The target is UPF0235 protein EA376_09720 from Phycisphaerales.

Target sequence: MSAAFVSDDGAGGALIRVKAVPGARSDEISGVLGDRLKVRISAPPEGGKANRAIAKLLARSLGVKPRDVELVAGPSSAEKTFRVAGAEAERVENALSGSS

Starting binder sequence: MSEEGRRRRKRLKRKIYKIKEILNNLGERIFAEVKRYGLKSSDGKIELEIADRIIDIIWELSSILYAIDRIIKEEEEQ

None of these binders has been made or assayed, and all structures and effects on binding are computed.

## Mutant 1: W59M

W59M replaces Trp59 in binder helix 2, whose contacts are unknown because the starting design cannot be placed reliably on the target. Computed binding goes down. The mutant also lacks a dependable pose, so no contact explains the loss.

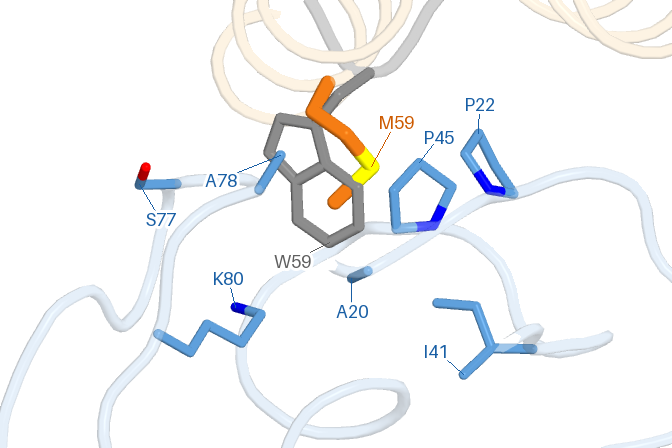
W59M near target Pro22, Pro45 and Lys80, with the old side chain gray, the new one orange and target residues blue. Throughout, dashed lines are the polar contacts of just the one model drawn; a bond that most other predictions lack is treated as absent in the text.

## Mutant 2: I58L

I58L exchanges Ile58 in helix 2, which has no assignable partner, for its isomer. The mutation is predicted to be tolerated, with little change either way. The pose remains uncertain, and the starting design stays the incumbent.

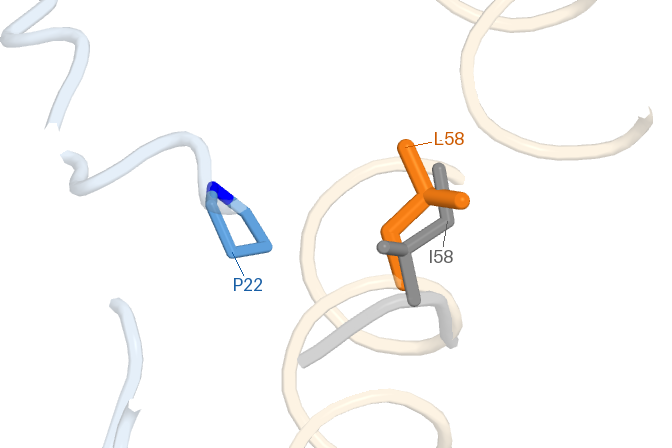
I58L beside target Pro22.

## Mutant 3: I55S

I55S puts a small polar residue in place of hydrophobic Ile55 in helix 2, whose contacts are likewise undefined. The mutant is a poorer predicted binder. Lost nonpolar surface may be responsible, but there is no trustworthy pose to check.

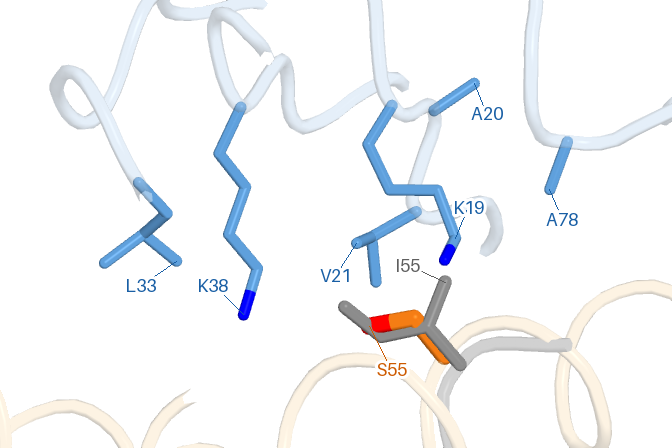
I55S with target Lys19, Val21 and Leu33.

## Mutant 4: E28I

E28I removes the charge of Glu28 in helix 1, which has no established contacts yet. The predicted effect is negative. Placement on the target is still unresolved, leaving the cause open.

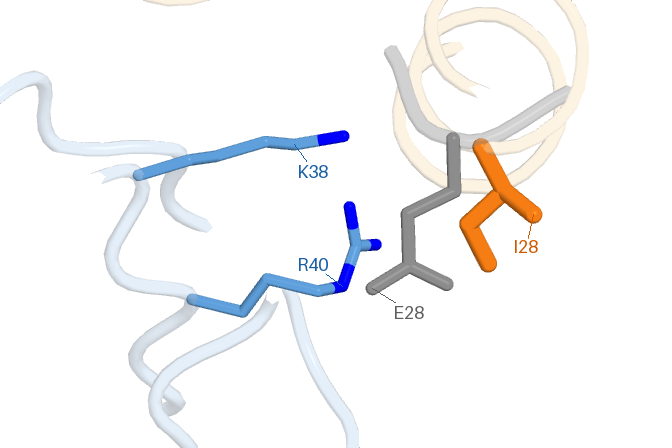
E28I near target Lys38 and Arg40, with the old binder laid onto the new pose.

## Mutant 5: R70Y

R70Y substitutes an aromatic ring for Arg70 in helix 2, also without a known partner. Predicted binding is weaker, and no reliable pose emerges to show why.

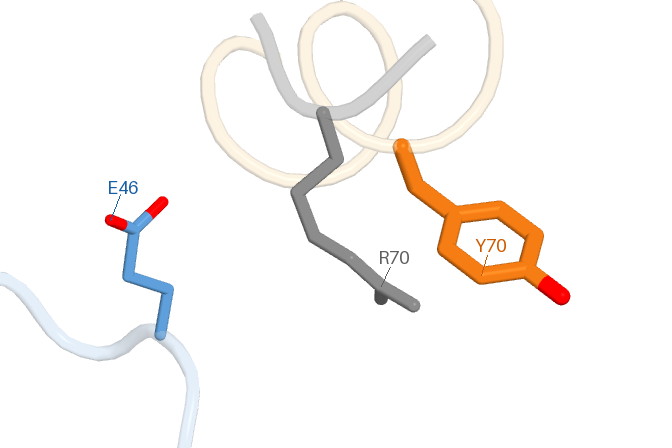
R70Y beside target Glu46.

## Mutant 6: I58L and Y66G

I58L returns with Y66G, which deletes the Tyr66 side chain; neither helix 2 residue has defined contacts. Computed binding is essentially unchanged. With the pose still uncertain, this says little about either site, and neither mutation is kept.

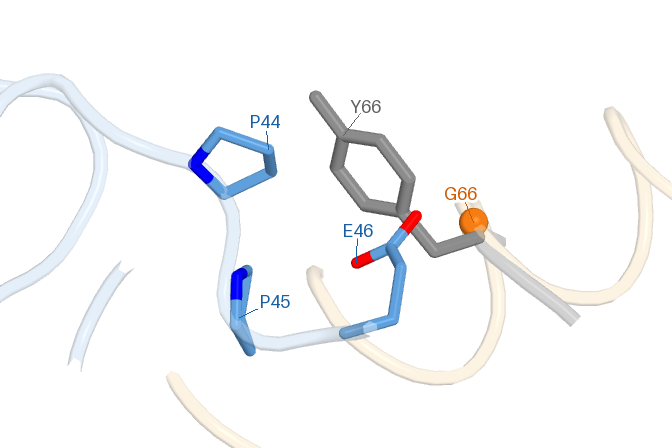
Y66G near target Pro44, Pro45 and Glu46.

## Mutant 7: G27E

G27E adds an acidic side chain at Gly27 in helix 1, which has no assignable contacts. Computed binding goes up, and the mutant becomes the incumbent. The binder now has a credible pose, with Glu27 forming salt bridges to target Lys38 and Arg40. Charge pairing probably anchors helix 1, and glutamate also favors a helix more than glycine does.

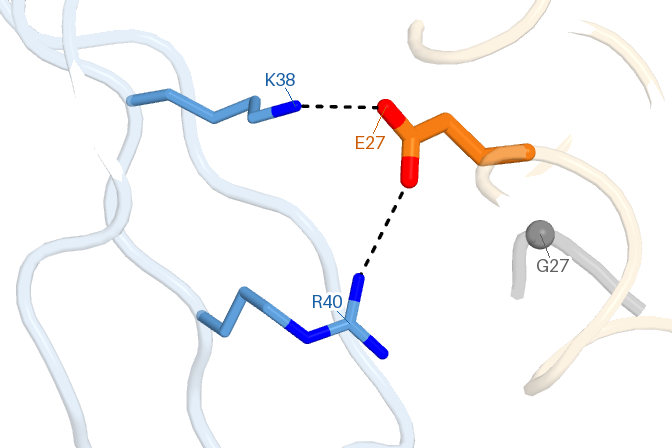
G27E with target Lys38 and Arg40.

## Mutant 8: L39Q and D52N

L39Q alters loop residue Leu39, which has no lasting target contact. D52N neutralizes Asp52 in helix 2, which makes a salt bridge and a backbone hydrogen bond with target Lys19 but lies near the like-charged target Glu79. The pair is predicted to be advantageous, and both are carried forward.

Gln39 hydrogen-bonds to the backbone of target Val32 and Gly34. Asn52 keeps the backbone bond and trades the salt bridge for a hydrogen bond to Lys19. Binder Phe31 gains packing on target Ser30, Gly31 and Leu33, while binder Glu27, Ser63 and Arg70 lose polar links to target Arg40, Pro45 and Glu46, respectively. Loop anchoring and reduced repulsion are both plausible causes and cannot be separated here.

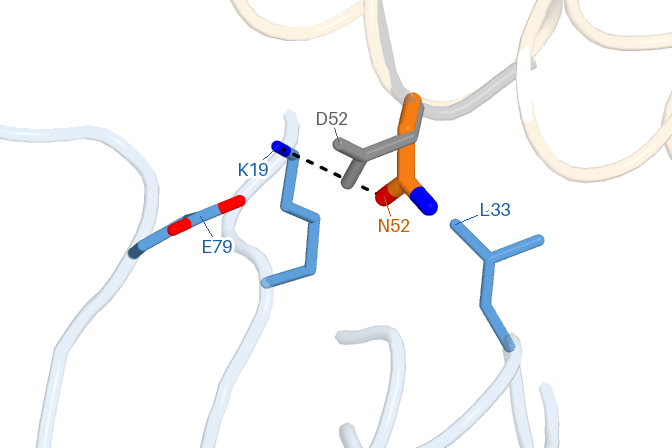
D52N with target Lys19, Leu33 and Glu79.

## Mutant 9: D56W and W59Q

D56W and W59Q both fall in helix 2. Asp56 forms a salt bridge with target Lys19, near target Glu79. Trp59 rests against target Ala20, Pro22, Pro45, Ala50, Ser76 to Ala78 and Lys80, and hydrogen-bonds to the Ser76 backbone. Predicted binding is far weaker. The mutant no longer has a dependable pose, which could reflect the lost ring, the lost salt bridge or the added bulk at position 56.

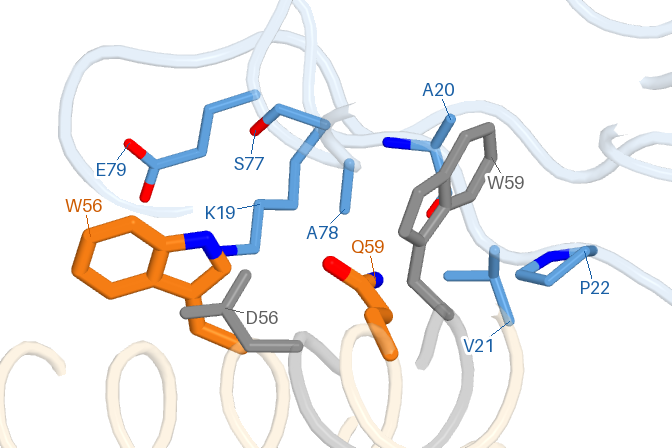
D56W and W59Q, laid onto the earlier design's pose, near target Lys19, Pro22 and Glu79.

## Mutant 10: L48V

L48V shortens Leu48 in helix 2, which lies against target Leu33 and Gly34. Computed binding goes down. Val48 reaches only Leu33. Binder Ala51 and Asn52 gain packing, but binder Phe31 loses its hold on target Ser30, Gly31 and Lys38, suggesting that the shorter side chain shifts how the helices sit in this background.

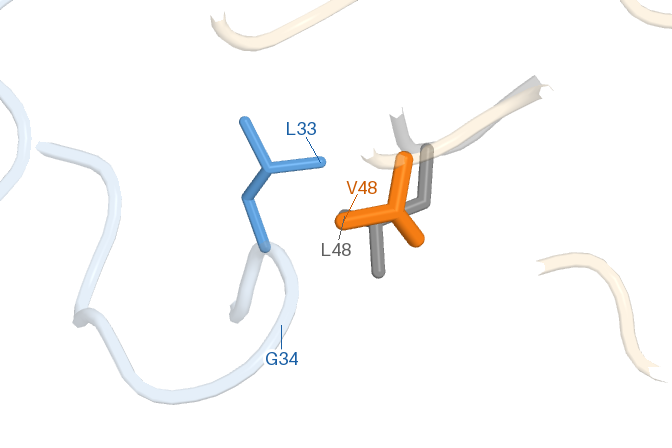
L48V with target Leu33 and Gly34.

## Mutant 11: E28F

E28F replaces Glu28 in helix 1, now in a salt bridge with target Arg40. The predicted effect is strongly negative. Phe28 packs against Arg40, and binder Asn24 and Glu27 pick up polar links to it, but binder Phe31 and Gln39 lose contacts along target Ser30 to Val32. Isoleucine also fared poorly here, so this basic patch appears to prefer an acid to a hydrophobic group.

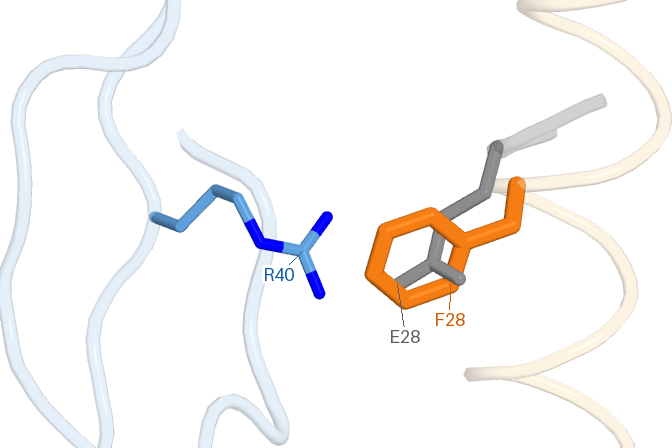
E28F beside target Arg40.

## Mutant 12: Q39M and W59M

Q39M removes the loop amide that bonds to the backbone of target Val32 and Gly34, and W59M removes the ring lodged among target Pro22, Pro45 and Ser76 to Ala78. The mutant is a much poorer predicted binder. Met39 makes no persistent contact, and Met59 touches only Pro22 and Ala78. Methionine probably replaces neither the amide's hydrogen bonds nor the ring's broad surface, although each mutation's share is unknown.

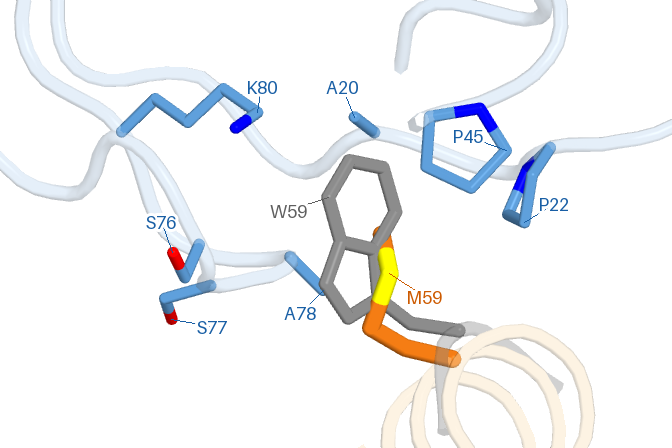
W59M with target Pro22, Pro45, Ser76 and Ala78.

## Mutant 13: A51Y

A51Y enlarges Ala51 in helix 2, which only grazes target Leu33. The mutation is predicted to be highly damaging. Tyr51 packs on target Leu33 and Lys38 and hydrogen-bonds to the latter. Binder Glu27 regains its salt bridge to target Arg40, while binder Asn52 exchanges a hydrogen bond to target Lys19 for packing. These contacts do not explain so large a loss; the ring may crowd a close-fitting site.

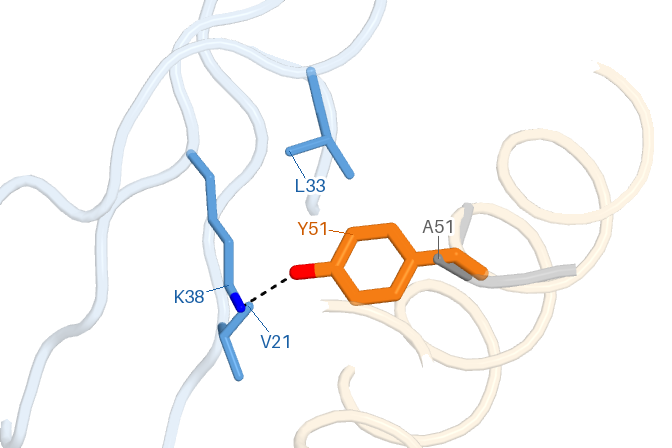
A51Y with target Val21, Leu33 and Lys38.

## Mutant 14: E27R and F31T

In helix 1, E27R reverses the charge paired with target Lys38, and F31T removes the ring covering target Ser30, Gly31, Leu33 and Lys38. Computed binding goes down sharply. Neither new residue holds a target contact, binder Glu28 loses target Arg40, and binder Gln39 loses its bond to target Gly34. Repulsion from the basic patch, lost packing or both could be responsible.

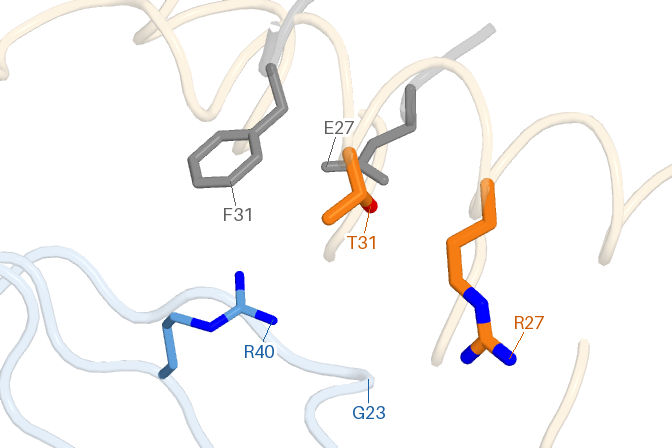
E27R and F31T near target Gly23 and Arg40, with the old binder laid onto the new pose.

## Mutant 15: K20R

K20R keeps the positive charge of Lys20 in helix 1, which just brushes target Gly23. Predicted binding is stronger, making this mutant the incumbent. Arg20 touches Gly23 just as lightly, so the contacts offer no explanation.

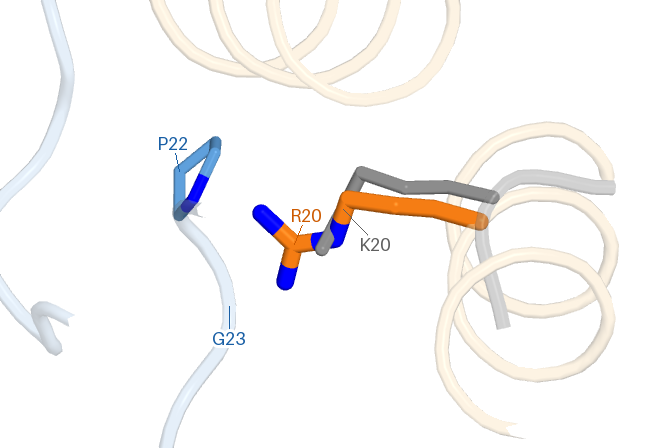
K20R near target Pro22 and Gly23.

## Mutant 16: L48V

L48V is now made in the Arg20 background, where Leu48 still contacts target Leu33 and Gly34. The mutant is a far poorer predicted binder. Val48 again keeps only Leu33. Despite new packing by binder Glu27, Ala51 and Asn52, binder Phe31 loses target Ser30, and binder Gln39 loses its packing on Leu33 and its bond to Gly34. The smaller residue may leave the adjacent loop less well supported.

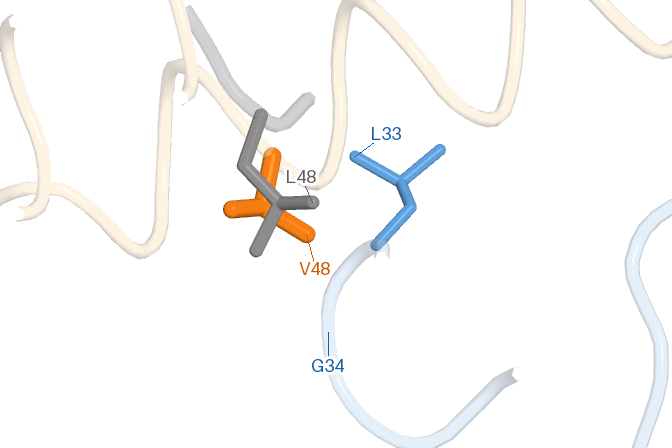
L48V with target Leu33 and Gly34.

## Mutant 17: L48V and S63L

L48V, at the contact with target Leu33 and Gly34, is combined with S63L in helix 2, where Ser63 skims target Pro45 and Glu46. The predicted effect is strongly negative. Leu63 packs against both, but Val48 misses Gly34 and binder Gln39 loses the same contacts as before. The added packing apparently cannot offset the cost of L48V.

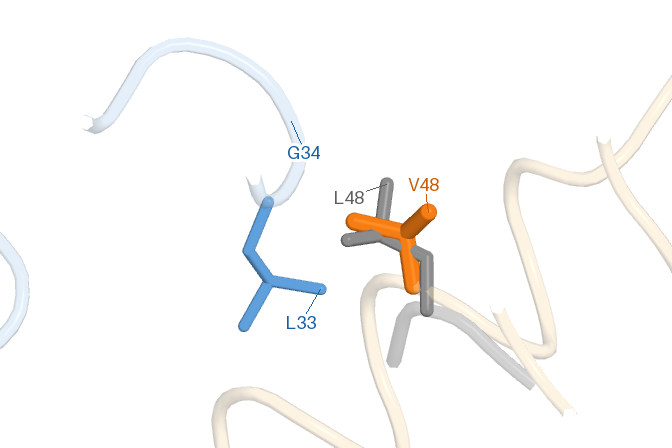
L48V beside target Leu33 and Gly34.

## Mutant 18: S42P and L48V

S42P replaces Ser42, early in helix 2 and without a stable target contact, while L48V again shortens the residue touching target Leu33 and Gly34. Computed binding goes up, and both mutations are kept.

Pro42 makes no steady contact, and Val48 touches only Leu33. Binder Glu28 gains a salt bridge to target Lys38, binder Ala51 packs on Leu33, and binder Asn52 trades a hydrogen bond to target Lys19 for packing. Binder Gln39 loses its packing on Leu33 but retains the Gly34 bond. Since only S42P distinguishes this from mutant 16, proline makes the difference in the Val48 background, perhaps by stiffening the junction of loop and helix. Its effect alongside Leu48 is untested.

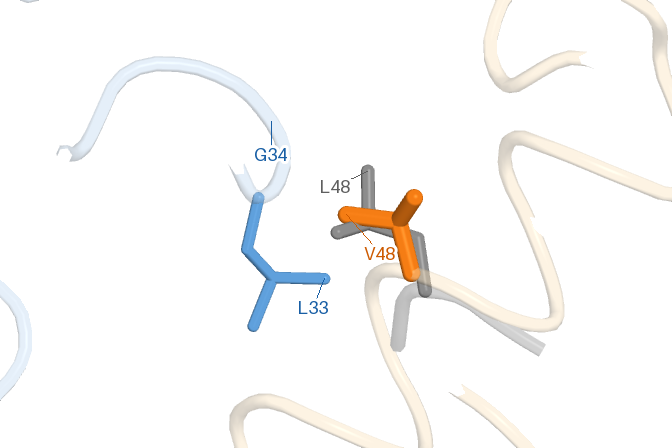
L48V with target Leu33 and Gly34.

## What the predictions favor

The best design is mutant 18, which carries K20R, G27E, L39Q, S42P, L48V and D52N. It has a confident modelled interface and far stronger predicted binding than the start.

Final binder sequence: MSEEGRRRRKRLKRKIYKIREILNNLEERIFAEVKRYGQKSPDGKIEVEIANRIIDIIWELSSILYAIDRIIKEEEEQ

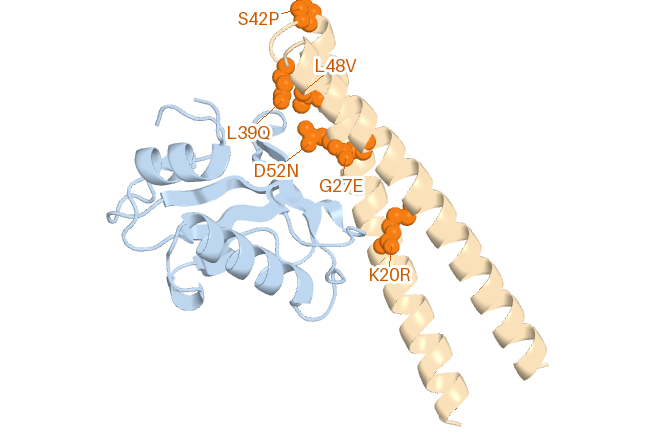
The final complex, with the target pale blue, the binder pale orange and side chains that differ from the start as orange spheres.

The predictions favor acids at binder positions 27 and 28, facing target Lys38 and Arg40. Beside them, an aromatic at 31 covers target Ser30 to Leu33, and an amide at 39 bonds to the exposed backbone of target Val32 and Gly34. In helix 2, tryptophan at 59 spans the site between target Pro22, Pro45 and Ser76 to Ala78, flanked by hydrophobic Ile55 and Ile58. Binder Asn52 and Asp56 engage target Lys19 with only one negative charge near target Glu79. Several of these preferences rest on paired mutations or modelled contacts alone. Arginine at 20 is favored for reasons the contacts do not reveal.

The predictions argue against hydrophobic residues at 28, a bulky ring at 51, serine at 55, smaller residues at 59, and valine at 48 without proline at 42. Reversing the charge at 27 and shrinking 31 are also disfavored when done together.